User: The target is an Lrp/AsnC family transcriptional regulator from Actinomycetes: MIRRFTAELDLTALGRPVQALVAVHVYPPSRAVLQPFRDWVHTVPEVMGIFITTGSDDFLLHVAVSSTDELYSFVADRLTRHKEVMEVRTHIIYEHLTRRAIEATRPVTPPRNSGPS

The starting binder is a nanobody: QVQLVESGGGLVQPGGSLRLSCAASGFTVSNNLMAWFRQAPGKEREGVSWLFSFSSGPTYVDSVKDRFTISRHNANNTVYLQMNMLKPEDTAIYYCAATGPGPFSRNFRRYEYWGQGTQVTVSS

Co-folded model of the target and the binder:
Amino acid sequence: MIRRFTAELDLTALGRPVQALVAVHVYPPSRAVLQPFRDWVHTVPEVMGIFITTGSDDFLLHVAVSSTDELYSFVADRLTRHKEVMEVRTHIIYEHLTRRAIEATRPVTPPRNSGPS
Amino acid sequence: QVQLVESGGGLVQPGGSLRLSCAASGFTVSNNLMAWFRQAPGKEREGVSWLFSFSSGPTYVDSVKDRFTISRHNANNTVYLQMNMLKPEDTAIYYCAATGPGPFSRNFRRYEYWGQGTQVTVSS
């Protein structure tokens, strides 16, 4: 099952060699607070992806920037200015491995063509 | 042994200014997240300002932005809070707080080191 074709971006060649997962805890965790924060983060060019998660944090942001100084400035100057942002934890990515082939958890069964039999 | 000692509190008229000092020993203020918290009567401690160890600007709670300035002086290992245009609602015990290398938090329960506090009273 293929939903679309995409290209893998070379973030280093785009001037963004420093990547991080930035965990953000928002309070209060209501739709009225979470939705505007989500919509704002979606407009932020440093953010490559957004995961809305369960657990102690509400958002896990994939961030790509030019330096560790820029990463911490993003946290301090962009994220912490939001009063709903209660906590921020930053995890710098040293390596990101992905599978080239994804196996199904159970066999993919072709459509059965039983015909007039 | 980590110690934080606040000073510079007092009684001031509305619109006045105070400068709080937080002298640190047992660690280096430039290597840690430094923060000021305050506690008004009957309320929980609330964050006021945060000074990061990195080359970034400080963060302030909205109610004090443009009136308060956090800074540090590395030679004497001291953090300051310059408070201008003080209002009666700024009346509180002000605490200097620190945590080791770690995440940002507005939650006072995440901070490991605390001073004894200094009283600021803004009379109306």

Where do they meet?

Expert: The binder's CDR2 loop rests on a target helix bearing Tyr72, Ala76 and Thr80, while CDR3 follows the target strand around Glu87 and Val88. Numbering is sequential along each chain, with no antibody scheme. All structures and outcomes here are computed predictions rather than measurements. Each step mutates the parent, the best binder so far.

User: Binder Ser105 hydrogen-bonds to target Glu87. Is Ser105 to Arg worth pursuing?

Expert: No, predicted binding is worse. No reliable pose emerges; arginine may be too large here despite its complementary charge.

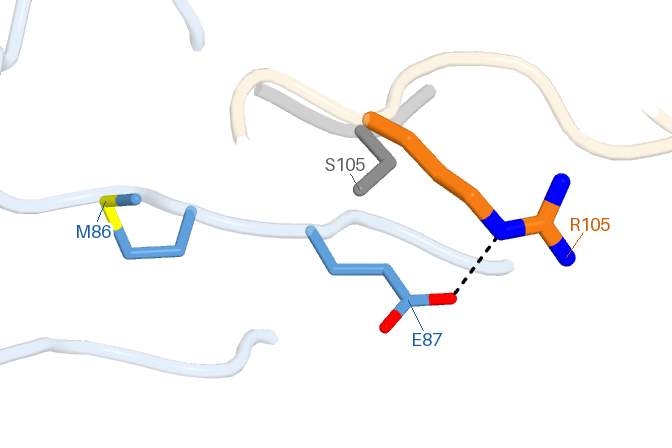
Ser105 to Arg near Met86 and Glu87, with the old side chain gray, the new orange and target residues blue. The close-ups each come from a single predicted structure, whose polar contacts are dashed; the description keeps to bonds found in a majority of the models.

User: Binder Arg110 forms a salt bridge with target Glu87. Arg110 to Tyr: keep, cut, or indifferent?

Expert: Cut; modelled binding worsens sharply. The binder's placement becomes uncertain, perhaps because a rigid ring fits poorly where a flexible polar chain lay.

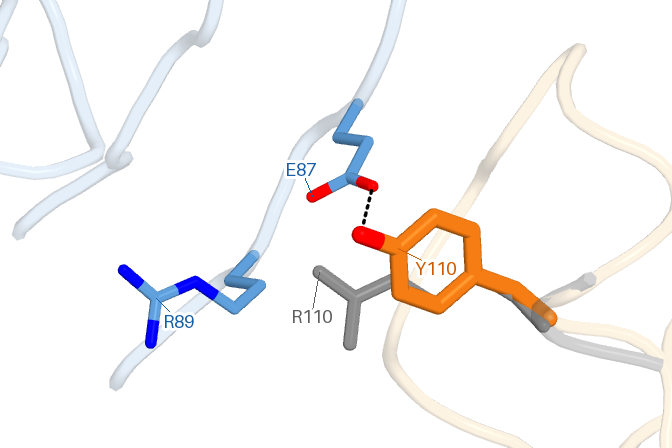
Arg110 to Tyr, with target Glu87 and Arg89.

User: Binder Phe104 lies against target Thr80 and Val88, pairing backbones with the latter. Would Phe104 to Pro bind better or worse?

Expert: Far worse, in the prediction, with no dependable pose. Proline lacks both the aromatic ring and the backbone NH, and either could matter.

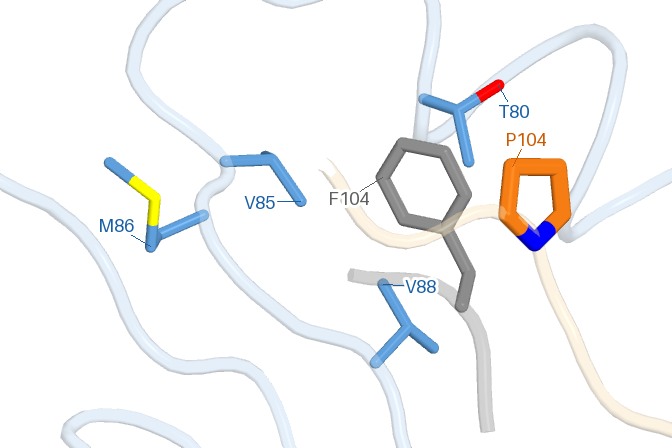
Phe104 to Pro overlaid on the parent's pose, with target Thr80 and Val88.

User: Binder Phe54 touches target Tyr72. Does Phe54 to Met change the hold?

Expert: Not really; predicted binding is similar, so the parent stays. Methionine still meets Tyr72, and binder Phe52 and Ser53 gain contacts with it. The ring seems dispensable.

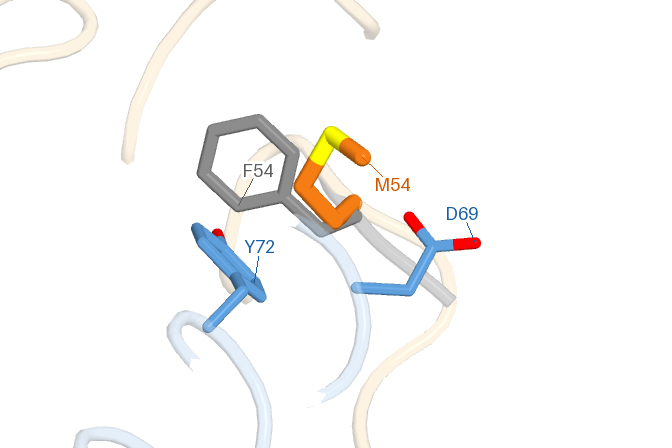
Phe54 to Met, with target Asp69 and Tyr72.

User: Binder Arg106 hydrogen-bonds to the target backbone at Thr80, Val85 and Met86. Is Arg106 to Gln beneficial, detrimental, or neutral?

Expert: Strongly detrimental, as modelled, leaving the pose unresolved. Glutamine probably lacks the reach and hydrogen-bond donors to bridge those backbone carbonyls.

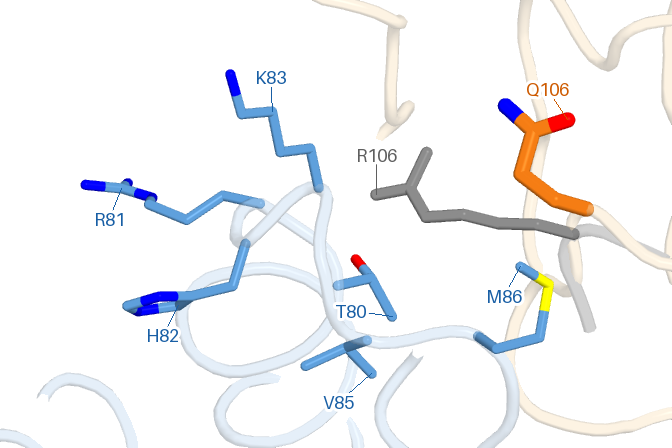
Arg106 to Gln overlaid on the parent's pose, with target Thr80, Val85 and Met86.

User: Back to the binder ring against target Thr80 and Val88: is Phe104 to Leu worth pursuing?

Expert: No, expected binding is much worse, with no trustworthy placement. Leucine retains the backbone NH, suggesting that the ring's size or shape matters.

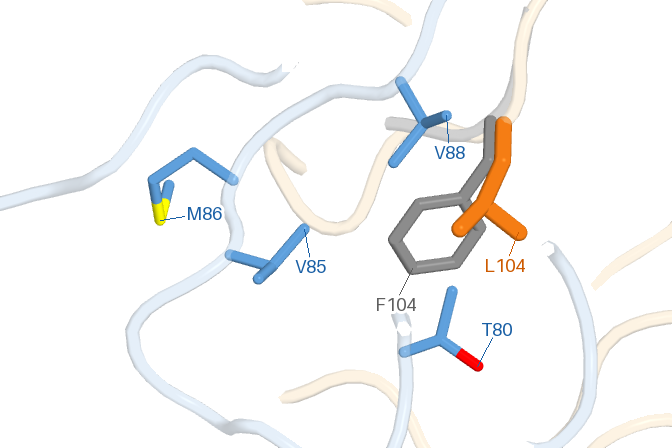
Phe104 to Leu, with target Thr80 and Val88.

User: Binder Leu33, in CDR1, makes no consistent target contact. What's your call on Leu33 to Asn?

Expert: Cut; predicted binding falls steeply and the pose is uncertain. Contacts don't explain this, though leucine might support the binding loops.

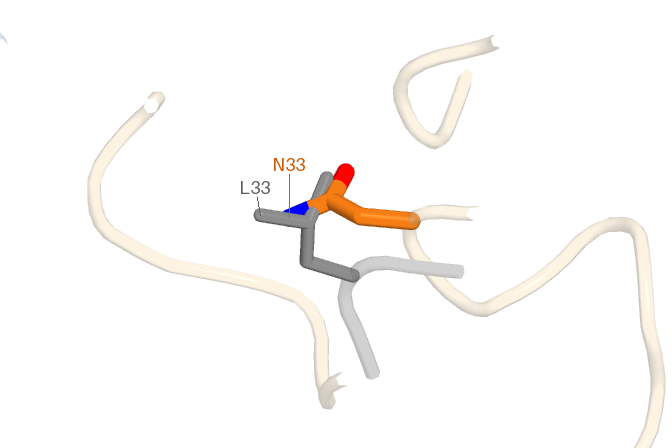
Leu33 to Asn, with no target residue close enough to draw.

User: Binder Pro103 rests against target Arg89. Would Pro103 to Leu bind better or worse?

Expert: Far better, by prediction, and it becomes the parent. Leucine contacts target Glu87, while binder Gly102 gains a backbone hydrogen bond with target Thr90. Removing proline's constraint may let CDR3 pair further along the strand.

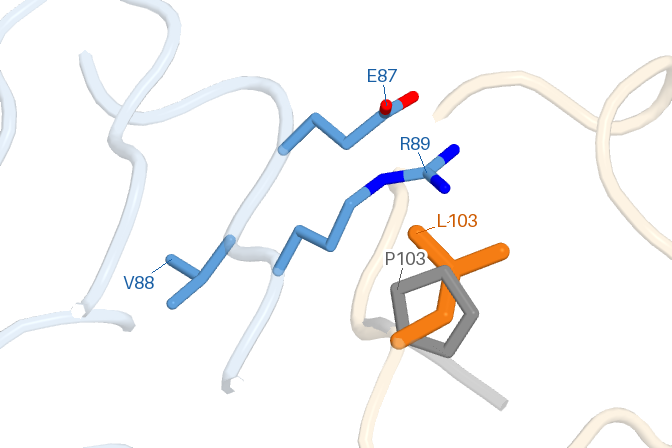
Pro103 to Leu, with target Glu87, Val88 and Arg89.

User: In this parent, Ser105 still hydrogen-bonds to target Glu87. Does Ser105 to Arg alter the hold now?

Expert: Yes, the modelled hold is much weaker. Arginine forms a salt bridge with Glu87, but binder Pro58, Asp62 and Leu103 lose contacts with target Arg81, Lys83 and Glu87, respectively. Binder Lys65 also nears the like-charged Arg81. The added bulk probably shifts the interface.

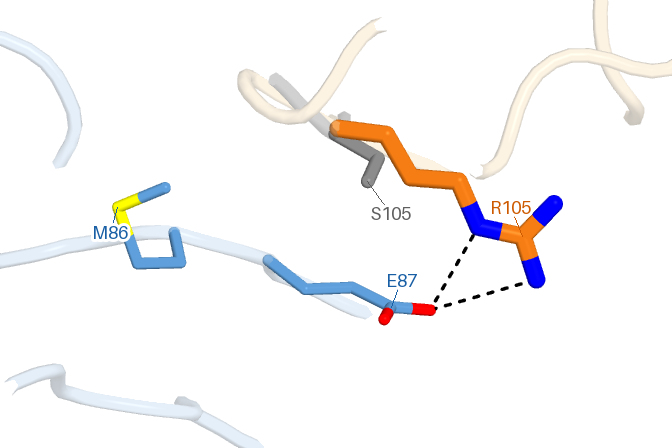
Ser105 to Arg, with target Met86 and Glu87.

User: For that same serine beside target Glu87, how would you label Ser105 to Asn?

Expert: Highly detrimental to predicted binding. Asparagine touches Glu87 without the hydrogen bond. Binder Leu103 gains helix contacts, but hydrogen bonds to target Thr80, Arg81 and Thr90 disappear. Even modest enlargement seems disruptive.

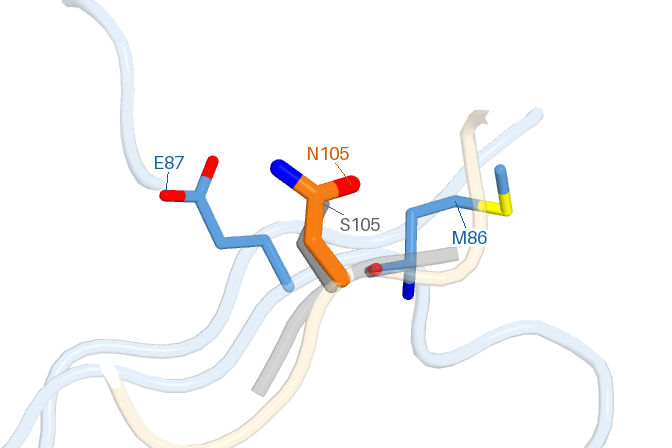
Ser105 to Asn, with target Met86 and Glu87.

User: Binder Phe54 sits against target Tyr72. Is Phe54 to Lys worth pursuing?

Expert: Yes, computed binding improves, and the mutation joins the parent. Lysine only grazes target Asp69 and Tyr72, so attraction to the acidic Asp69 is a likelier explanation than packing.

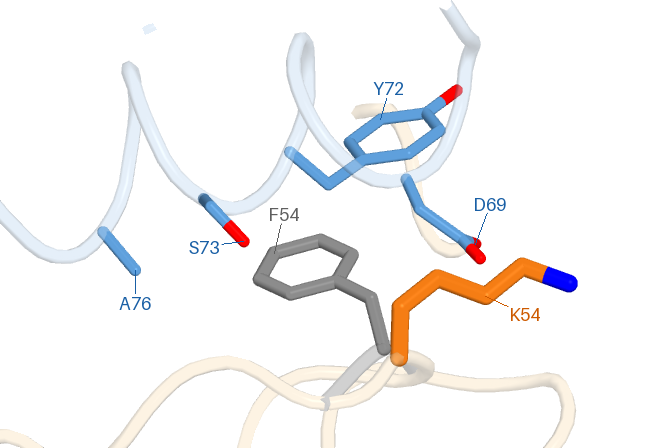
Phe54 to Lys, with target Asp69 and Tyr72.

User: Binder Ser56 contacts target Ser73. Ser56 to Gly: keep, cut, or indifferent?

Expert: Indifferent; predicted binding is flat, so serine stays. Glycine just brushes the helix, while binder Phe52, Ser55 and Gly57 gain contacts with target Val75, Asp69 and Asp77, possibly compensating.

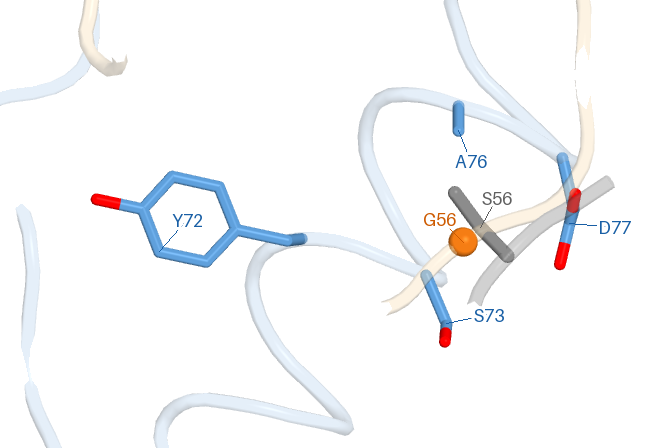
Ser56 to Gly, with target Ser73, Ala76 and Asp77.

User: Binder Phe104 still meets target Thr80 and Val88. Would Phe104 to Gly bind better or worse than the parent?

Expert: Much worse, as computed, with no credible pose. Removing the side chain probably leaves a gap and loosens the loop.

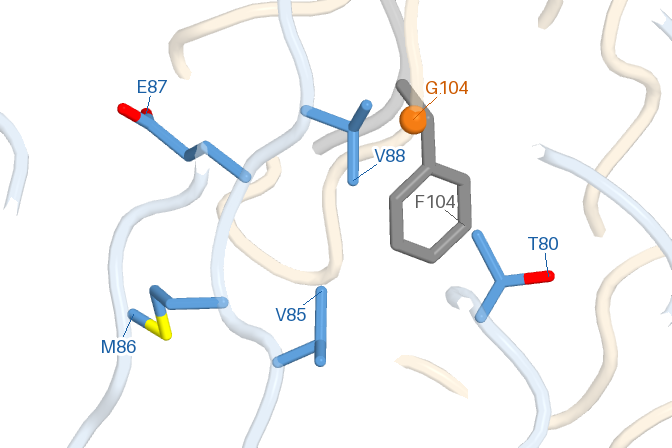
Phe104 to Gly, with target Thr80, Glu87 and Val88.

User: Binder Gly102 pairs backbones with target Thr90. With Gly102 to Asn, does the binder hold on differently?

Expert: Yes, it is predicted to hold better, making this the parent. Asparagine keeps the pairing, nestles against target Thr90 and Tyr72, and hydrogen-bonds to the tyrosine. Engaging strand and helix together likely helps.

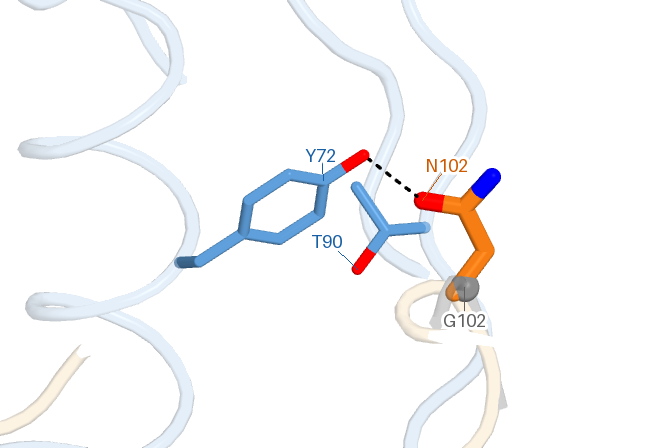
Gly102 to Asn, with target Tyr72 and Thr90.

User: Binder Leu103 now lies across target Glu87 and Arg89. Choose a label for Leu103 to His.

Expert: Detrimental, in the prediction. Histidine keeps both contacts and hydrogen-bonds to Glu87, but binder Lys54 loses the salt bridge it now has with target Asp69, and binder Ser56 its hydrogen bonds to target Asp77. Those losses may outweigh the local gain.

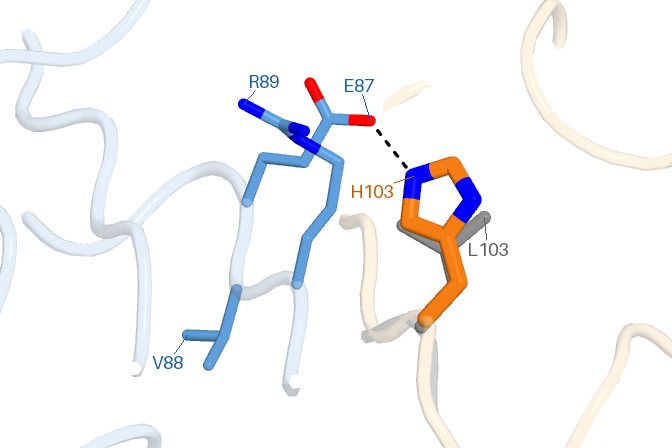
Leu103 to His, with target Glu87, Val88 and Arg89.

User: Binder Arg110 pairs with target Glu87 but sits near the positive target Arg89. Is Arg110 to Gln worth pursuing?

Expert: Not for binding, which is predicted to be about the same, so arginine stays. Glutamine touches Glu87 and hydrogen-bonds to Arg89. That bond and reduced repulsion plausibly offset the lost salt bridge.

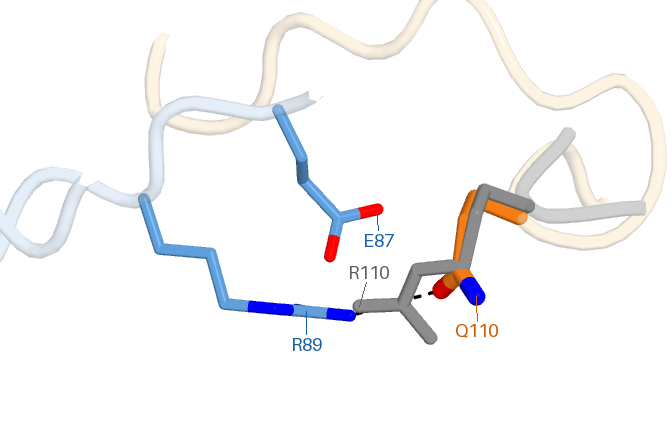
Arg110 to Gln, with target Glu87 and Arg89.

User: Binder Arg106 still engages the target backbone at Thr80, Val85 and Met86. Your call on Arg106 to Glu?

Expert: Cut; expected binding drops greatly, and the binder cannot be placed reliably. A carboxylate cannot donate arginine's hydrogen bonds and probably repels the carbonyl oxygens.

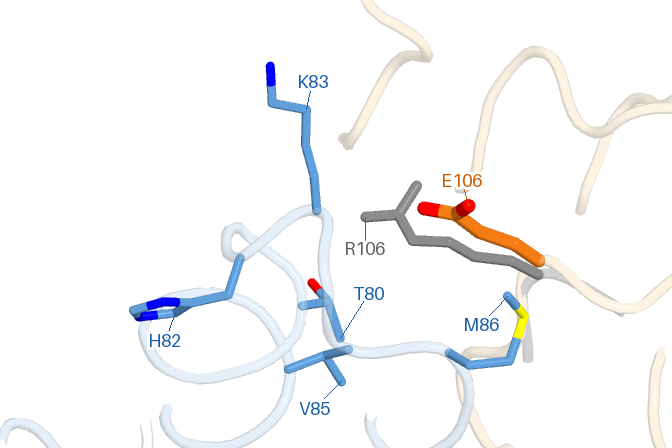
Arg106 to Glu overlaid on the parent's pose, with target Thr80, Val85 and Met86.

User: Binder Pro101 leans on target Tyr72. Would Pro101 to Ile bind better or worse?

Expert: Neither; modelled binding is about equal, so proline stays. Isoleucine also meets Tyr72, suggesting that either nonpolar side chain serves.

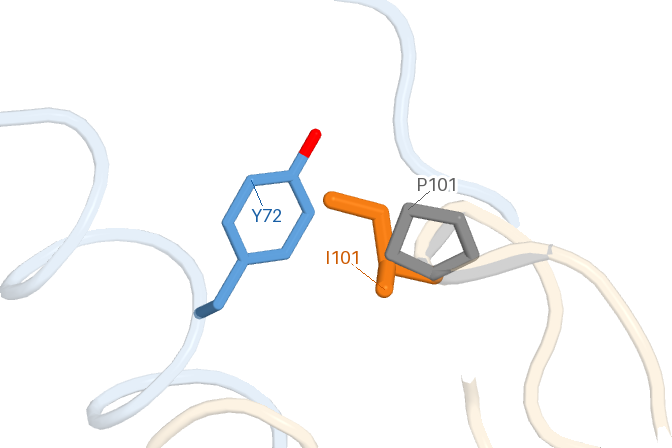
Pro101 to Ile, with target Tyr72.

User: Which design comes out best, and what does this target want?

Expert: The best carries Phe54 to Lys, Gly102 to Asn and Pro103 to Leu, and is predicted to bind far better than the start, in a confidently modelled pose.

Its sequence is: QVQLVESGGGLVQPGGSLRLSCAASGFTVSNNLMAWFRQAPGKEREGVSWLFSKSSGPTYVDSVKDRFTISRHNANNTVYLQMNMLKPEDTAIYYCAATGPNLFSRNFRRYEYWGQGTQVTVSS

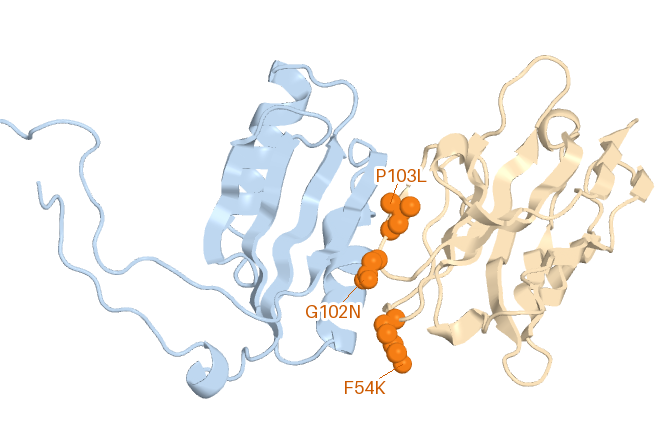
The whole final complex, with the target pale blue, the binder pale orange and the mutated side chains as orange spheres.

The predictions favor a CDR3 that pairs backbones with target Met86, Val88 and Thr90. Within it, they favor the ring of Phe104 for packing, the long Arg106 for reaching backbone carbonyls, and the small Ser105 beside target Glu87. Binder position 103 does best with leucine, and 102 with an asparagine that reaches target Tyr72. In CDR2, they favor a positive Lys54 near target Asp69.

There is some latitude at binder positions 56 and 101, and 110 accepts flexible, polar arginine or glutamine. The predictions argue against replacing binder Phe104 or Arg106, enlarging Ser105, or putting tyrosine at 110, histidine at 103 or asparagine at 33. They also disfavor gaining a local salt bridge or hydrogen bond at the cost of contacts across the rest of the interface.